The target is the carboxypeptidase regulatory-like domain-containing protein of Planctomycetes bacterium Pan216.

Target sequence: MKGLARRRVVGLLLLGLALPACGELMQPSTYPVSGTVTYNGDPLREGVITFHPDNGRAAYGRIKNGHIVDVTTFREGDGALPGHHRVVIEASTEDPNDPFNSFSMLPIEYASPGTSGLEAELTSARGNTLSFELTDREQ

Starting nanobody, numbered sequentially: EVQLVESGGGLVQAGESLRLSCAASGSFSSNGDVGWYRQPPGKQREGVAAIGLLGIIVYAESVKGRFAISKANAKNTVYLQMNSLRPEDTAVYYCKVNQGKVEYWGQGTQVTVSS

Folding the sequences together gives this model.
Amino acid sequence: MKGLARRRVVGLLLLGLALPACGELMQPSTYPVSGTVTYNGDPLREGVITFHPDNGRAAYGRIKNGHIVDVTTFREGDGALPGHHRVVIEASTEDPNDPFNSFSMLPIEYASPGTSGLEAELTSARGNTLSFELTDREQ
Amino acid sequence: EVQLVESGGGLVQAGESLRLSCAASGSFSSNGDVGWYRQPPGKQREGVAAIGLLGIIVYAESVKGRFAISKANAKNTVYLQMNSLRPEDTAVYYCKVNQGKVEYWGQGTQVTVSS
């Protein structure tokens, strides 16, 4: 009776190929980030926001009509790592007389995590809804 | 304060290539608002290529497909790759960096394309 030899070969090969990729389990958890940005009291129409964590990979998002959207660390829209972040905000306006020229709308200090003075504490326990009120700085 | 130094100009034959470099001292913004301009002999300065603060790239129509602007933020350097050069590309080439609302200009580098 040779019926056991057929079952041994099939069972072992199929189980070895069905395992899911472990790479998804190694990605750190990220959490959604939303909020608003104003400059001198007005919604910032268009810009880029960057979240620099104390440890780990930075997140970046866009500012559209004063709203922070599409904050991404690893995969489009996945948010940011939890913990303390230094925040950078940048925006430009086109020169109507020179299509090769655009200017920063914001004081230069907002373009560096060391000078922006912008911070966020991001958590897993509640929505990360932020508010940044940018002004002309006296420097 | 930003200081800019252009390099890579010179005399070349039509159809050849050059790469211009613009090294910046001090800090860029991480996204950079940078551009290349040129002044042909006896003409007004004109825009050639730019990378806006939000990463949008613009080219003059006369250089599209031949020139490529790029930047290396880790080196504080902006490049202009110029391929298939023509005698009409002869000019002084200037880099420009905007930082905040202030424009910084290099002193320029001569490019001469002989036929």
């Amino acid at each position: 009776m040779k019926g056991l030899a057929r079952r041994r070969v099939v069972g072992l090969l199929l189980l070895g190929l069905a395992l899911p990729a472990c790479g998804e389990l190694m990605q750190p958890s990220t959490y959604p980030v939303s909020g608003t940005v104003t400059y001198n009291g007005d919604p910032l129409r268009e810009g880029v926001i960057t979240f620099h964590p104390d440890n780990g990979r930075a997140a970046y998002g866009r500012i559209k009509n004063g709203h922070i959207v599409d904050v991404t660390t690893f995969r489009e829209g996945d948010g940011a790592l939890p913990g303390h972040h230094r925040v950078v905000i940048e925006a430009s306006t086109e020169d109507p007389n020179d299509p090769f020229n655009s200017f920063s709308m914001l004081p230069i200090e907002y373009a560096s995590p060391g000078t922006s003075g912008l911070e966020a504490e991001l958590t897993s326990a509640r929505g990360n809804t932020l508010s940044f009120e940018l002004t002309d700085r006296e420097q | 304060e930003v200081q800019l130094v252009e390099s890579g100009g010179g005399l070349v034959q039509a159809g050849e290539s050059l790469r211009l470099s613009c090294a910046a001292s001090g800090s860029f913004s991480s996204n950079g608002d940078v551009g290349w301009y040129r002044q042909p002999p006896g003409k007004q300065r004109e825009g050639v290529a730019a990378i806006g603060l939000l990463g949008i790239i613009v080219y003059a129509e006369s250089v599209k497909g031949r020139f490529a602007i790029s930047k290396a933020n880790a080196k504080n350097t902006v490049y202009l790759q110029m391929n298939s050069l023509r005698p009409e590309d002869t000019a002084v080439y200037y880099c420009k960096v905007n930082q905040g609302k202030v424009e910084y200009w290099g002193q320029g580098t001569q490019v001469t394309v002989s036929s």

However plausible they look, all structures and binding effects here are computed, not measured.

## Candidate 1

Does N31->S + L53->F make the binder stickier to the target?

Result: No, it is predicted to be about equally sticky. In CDR1, S31 turns a faint contact with target E90 into a hydrogen bond. In CDR2, F53 extends leucine's packing on E90 to target G47, V48, A91 and S92. Despite these contacts, the starting design remains the current lead.

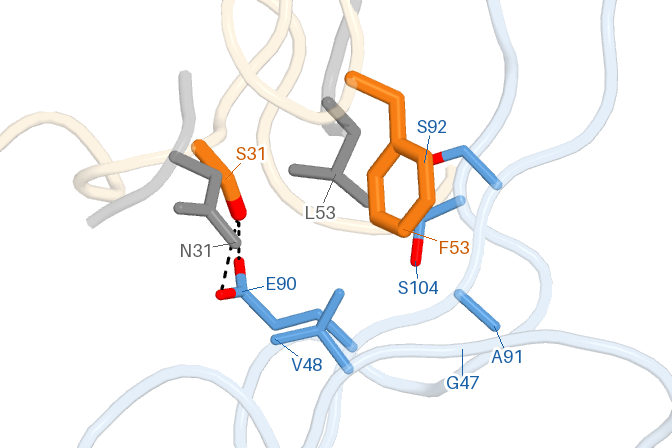
N31->S + L53->F near target V48, E90 and S92, with old side chains gray, new ones orange and target residues blue. These views use one predicted model apiece and draw its polar contacts as dashes; the text follows the consensus of the predictions, so the two can differ.

## Candidate 2

What does G52->K + I56->R do to the interaction?

Result: It is predicted to tighten it. Neither CDR2 position had a steady contact. Now K52 hydrogen-bonds to target S102 and the backbone of P99 and N101, while R56 forms a salt bridge with target E94. Long, positive side chains plausibly suit this acidic neighborhood. The pair becomes the current lead.

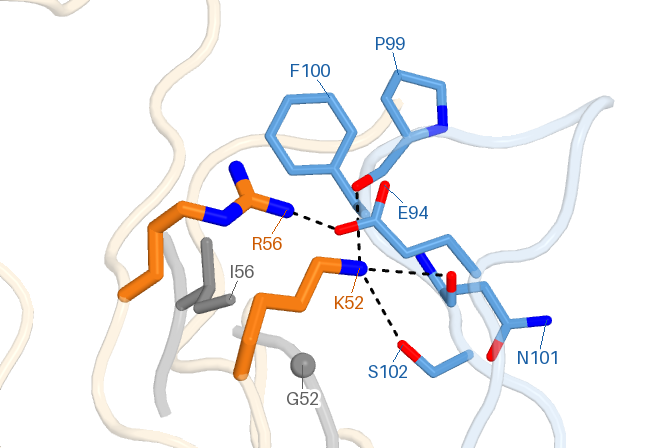
G52->K + I56->R near target E94, P99, N101 and S102.

## Candidate 3

Suppose K52->E + G100->S were present. Would the binder be poorer?

Result: Yes, poorer in the prediction, and it is dropped. No reliable pose emerges, so explanations are tentative. Glutamate might be repelled by target E94, or serine might disturb CDR3, where G100's backbone bonds to target S104.

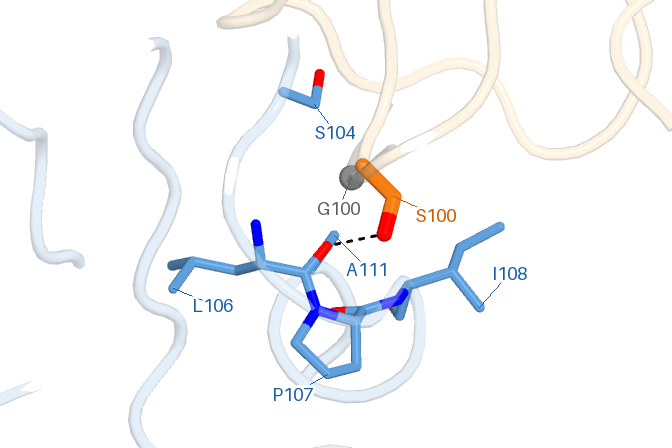
G100->S near target S104 and I108.

## Candidate 4

True or false: K52->N + K101->N binds less tightly than the current lead?

Result: False; predicted binding is roughly equal. N52 loses lysine's hydrogen bonds and only grazes target S102. In CDR3, the new asparagine trades packing on target S104, M105 and L106 for a bond to S104's backbone. Neither lysine seems indispensable, but both stay.

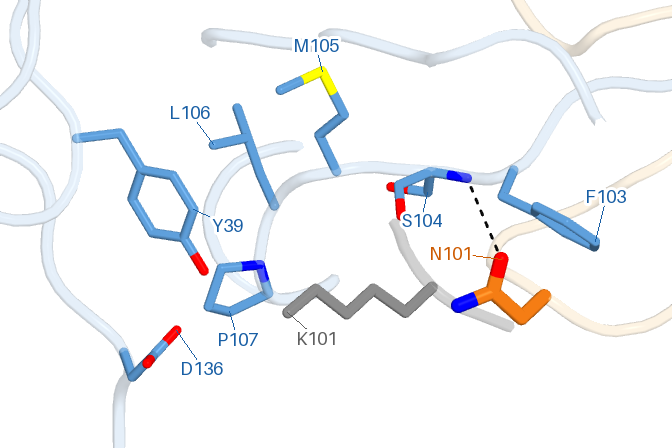
K101->N near target S104, M105 and L106.

## Candidate 5

In deciding what to keep, should we expect G32->D + D33->G to bind worse?

Result: No, about the same, so the current lead stands. CDR1 loses D33's hydrogen bond to target S102, and neither new residue makes steady contact. A new salt bridge from binder K52 to target E94 may compensate.

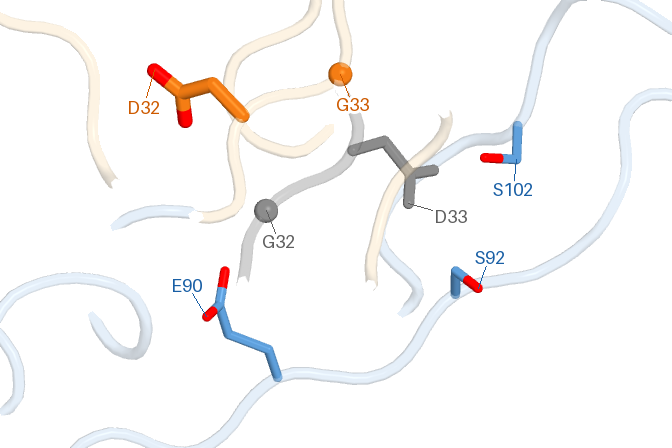
G32->D + D33->G near target E90, S92 and S102.

## Candidate 6

Does Y59->F + Q99->N make the binder stickier?

Result: No, it is predicted to be less sticky and is discarded. Y59 in CDR2 only brushed target F100, and Q99 in CDR3 only brushed target I108, A111 and S112. With no trustworthy new pose, contacts cannot explain the decline.

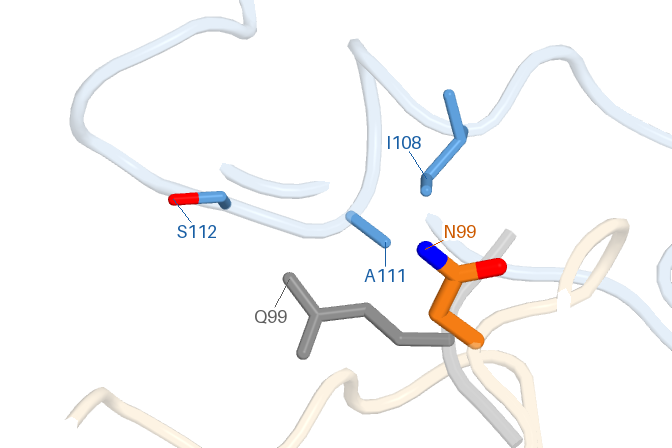
Q99->N, laid onto the earlier design's pose, near target I108, A111 and S112.

## Candidate 7

What does D33->Q + R56->A do to the interaction?

Result: Nothing notable is predicted, and the current lead stays. The longer Q33 still bonds to target S102 and reaches target F100 and N101. A56 gives up the salt bridge to target E94, but binder K52 takes it over, suggesting that either position can supply the charge.

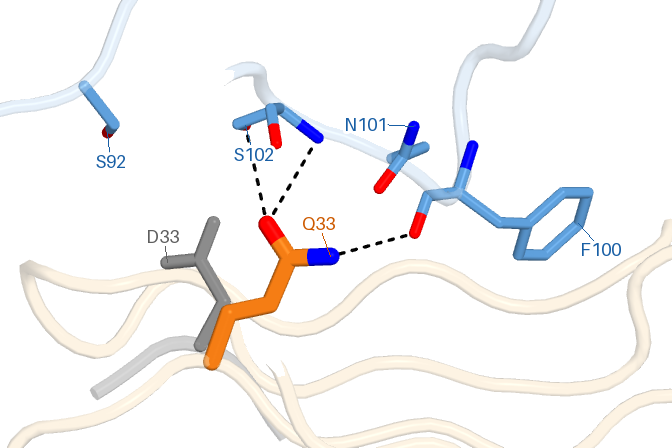
D33->Q near target F100, N101 and S102.

## Candidate 8

Suppose S27->R + Y104->R were present. Would the binder be poorer?

Result: No, it is modelled as about equally good and is not adopted. CDR1 position 27 makes no steady contact either way. In CDR3, R104 loses tyrosine's packing on target I108, perhaps offset by binder K101 reaching target Y39 and D136.

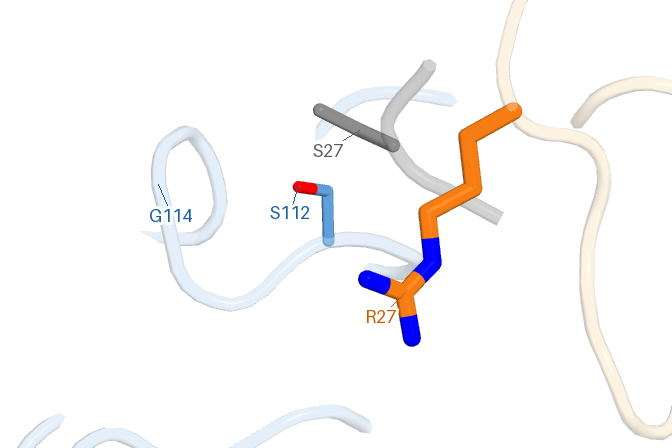
S27->R with target S112 and G114.

## Candidate 9

True or false: L54->I + K96->R binds less tightly than the current lead?

Result: False; computed binding is roughly equal, so neither mutation is kept. In CDR2, I54 still packs on target V48 and adds R62. In CDR3, R96 retains the bond to target N101 and adds one to F100's backbone. Both conservative swaps largely preserve existing roles.

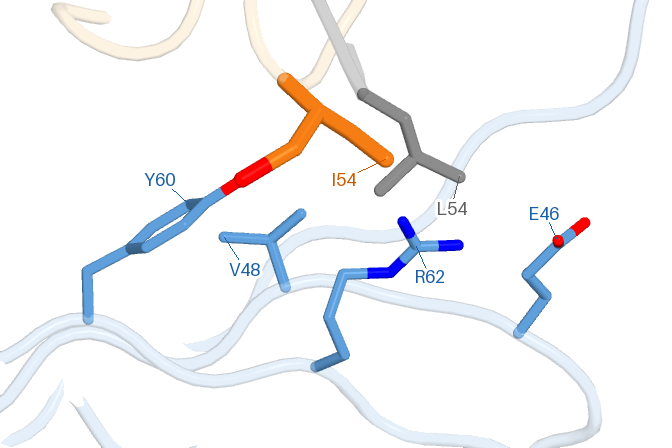
L54->I near target V48 and R62.

## Candidate 10

Should we expect L53->F + E103->Q to bind worse?

Result: No, it is predicted to bind better and becomes the current lead. F53 extends leucine's packing on target V48, E90 and A91 to S92. In CDR3, Q103 converts a marginal contact with target N101 into a hydrogen bond. F53 brought no gain in candidate 1, so glutamine or the changed background may matter.

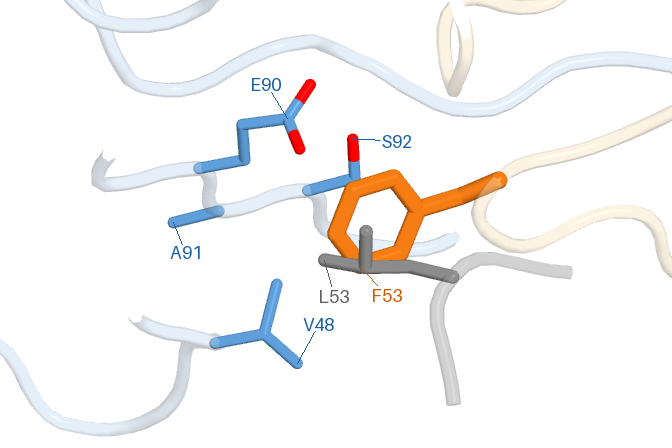
L53->F near target V48, E90, A91 and S92.

## Candidate 11

Does G32->H + K101->F make the binder stickier?

Result: No, it is predicted to be less sticky and is set aside. H32 hardly reaches target E90. F101 lies along target S104 through P107 but sacrifices lysine's bonds to target Y39 and D136, and binder K52 loses its salt bridge. Either mutation could be responsible.

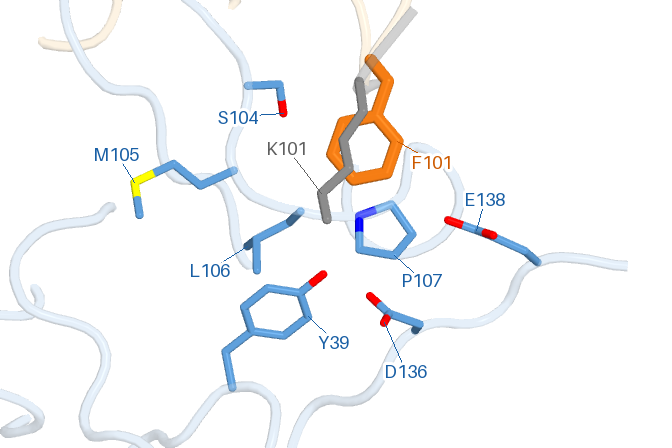
K101->F near target Y39, S104, P107 and D136.

## Candidate 12

What does G32->H + K52->M do to the interaction?

Result: It loosens it in the model, so the current lead stays. M52 still packs on target F100 and N101 but loses lysine's bonds to target E94 and P99. H32 again only skims target E90. Its presence in both declines suggests that histidine fits poorly in this version of CDR1.

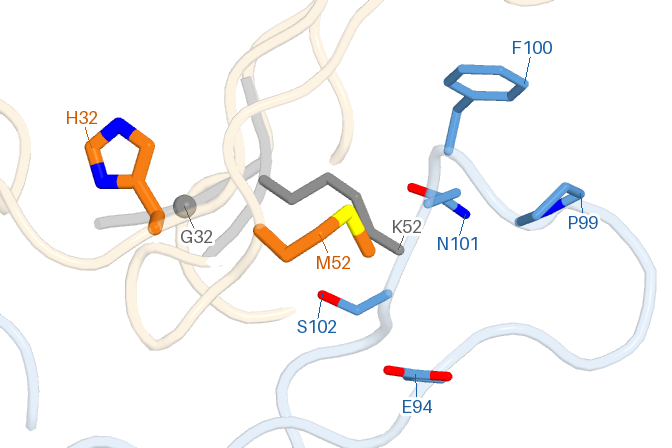
G32->H + K52->M near target E94, P99, F100 and N101.

## Candidate 13

Suppose D33->F + Y59->P were present. Would the binder be poorer?

Result: No, it is predicted to do about as well and is not kept. F33 replaces hydrogen bonds to target S102 with packing on target F100 and N101, apparently an even trade. P59, like tyrosine, sits at the fringe of target F100.

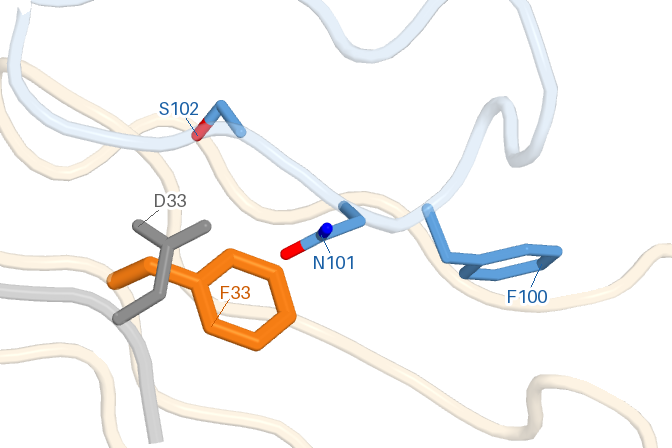
D33->F near target F100, N101 and S102.

## Candidate 14

True or false: Q99->N + K101->F binds less tightly than the current lead?

Result: False; it is predicted to bind more tightly and becomes the current lead. The shorter N99 withdraws from target I108, while F101 gives up lysine's polar bonds to pack on target S104, P107 and I108. Binder S30 also gains a bond to target E90. Each mutation previously featured in a weaker pair, so perhaps they cooperate, asparagine making room for the ring.

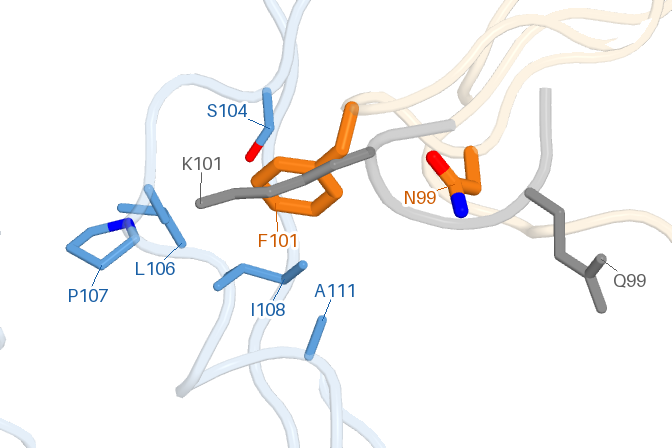
Q99->N + K101->F near target S104, P107 and I108, with the old binder laid onto the new pose.

## Candidate 15

Should we expect G32->H + D33->A to bind worse?

Result: No, better binding is predicted, and this becomes the current lead. Where glycine made no steady contact, H32 hydrogen-bonds to target S92, packs on S92, F103 and S104, and bonds through its backbone to S102. A33 surrenders aspartate's bonds to target S102 but still touches N101. The smaller neighbor may let histidine settle in, although CDR3 has also changed since candidate 12.

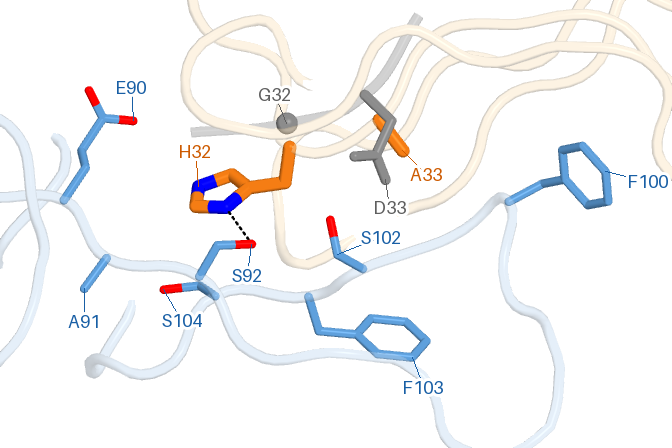
G32->H + D33->A near target S92, S102, F103 and S104.

## Candidate 16

Does H32->T + F53->L make the binder stickier?

Result: No, it is predicted to be far less sticky and is rejected. T32 keeps none of histidine's contacts. L53 touches only target S92, whereas phenylalanine also covered G47, V48, E90 and A91. Removing both rings probably leaves these strands poorly covered, though their shares cannot be separated.

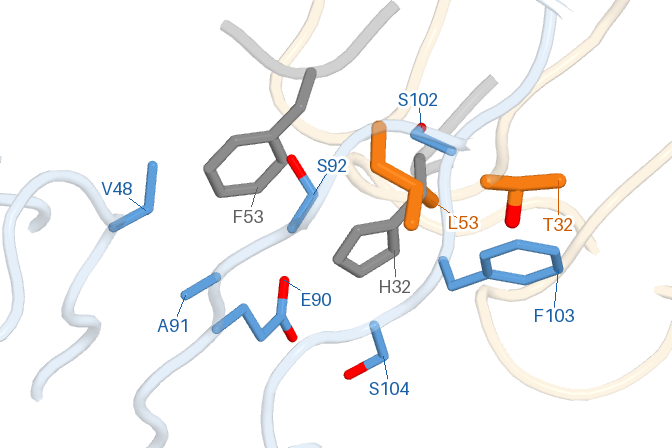
H32->T + F53->L near target V48, E90, S92 and F103.

## Candidate 17

What does F28->L + K52->M do to the interaction?

Result: The interaction is predicted to hold, and the current lead stays. CDR1 position 28 has no steady contact either way. M52 exchanges bonds to target E94 and P99 for packing on target F100 and N101, so lysine's charge seems optional here.

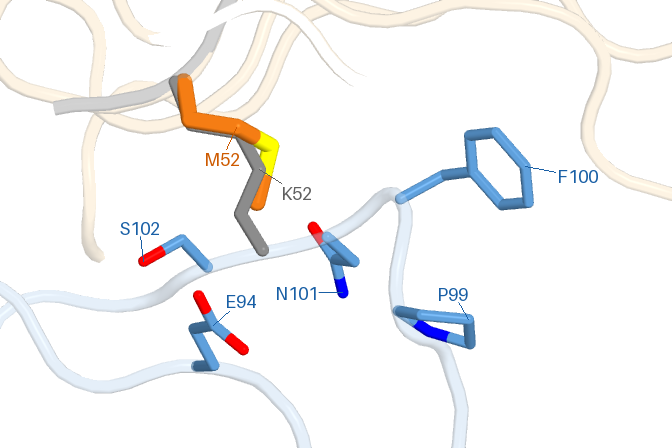
K52->M near target E94, P99, F100 and N101.

## Candidate 18

Suppose S30->Y + G100->W were present. Would the binder be poorer?

Result: Yes, far poorer in the prediction, and it is dropped. In CDR1, Y30 abandons serine's bond to target E90 and rests on target Y60. W100 packs on target I108 and A111 but loses the backbone pairing with S104. Binder H32 also lets go of target S92 and S102, suggesting that the added bulk displaces the loops.

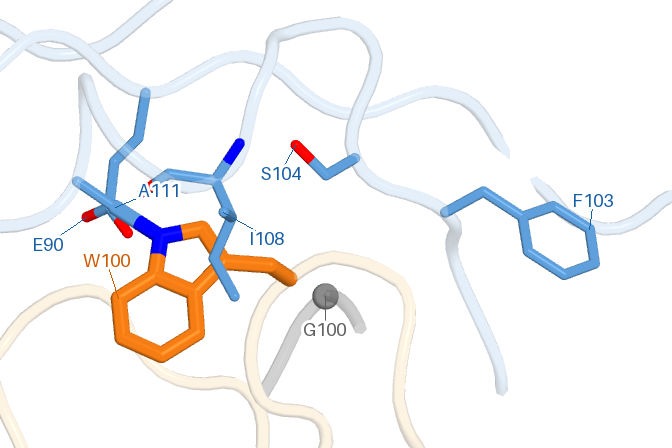
G100->W near target S104, I108 and A111.

## What the predictions favor

The best design is candidate 15, predicted to bind far better than the start, with a confidently modelled interface. It carries G32->H + D33->A + G52->K + L53->F + I56->R + Q99->N + K101->F + E103->Q.

Final sequence: EVQLVESGGGLVQAGESLRLSCAASGSFSSNHAVGWYRQPPGKQREGVAAIKFLGRIVYAESVKGRFAISKANAKNTVYLQMNSLRPEDTAVYYCKVNNGFVQYWGQGTQVTVSS

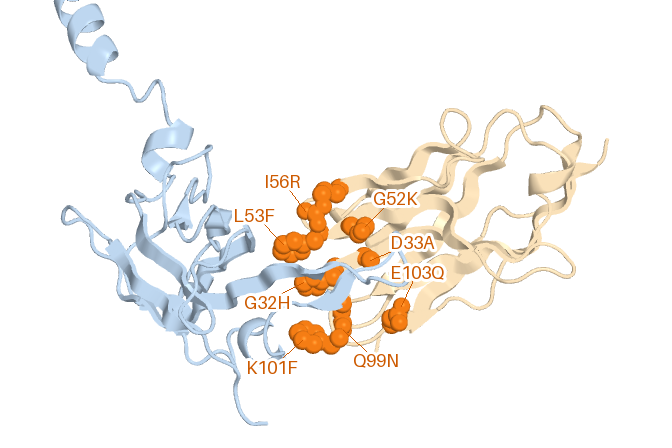
The final complex, with the target pale blue, the binder pale orange and side chains that differ from the start as orange spheres.

The predictions favor rings against the target's strands and the nearby hydrophobic patch. Binder H32, beside a small A33, meets target S92 and F103. Binder F53 covers target V48 and E90 through S92, and binder F101, paired with N99, covers target P107 and I108.

Around the target's loop, they favor retaining binder Y37, A50 and V58 against F100, with polar K96 and N98 bonding to N101. Positive side chains at binder 52 and 56 suit target E94 and E46, though each proved replaceable in some setting.

Keep binder S30 small and polar for target E90, and keep binder G100 for its backbone pairing with target S104, since both candidates replacing that glycine have weaker predicted binding. Avoid bulk at these two positions, removing the rings at 32 and 53 together and, more tentatively, negative charge at 52. Because every mutation came paired, these preferences are best read as combinations.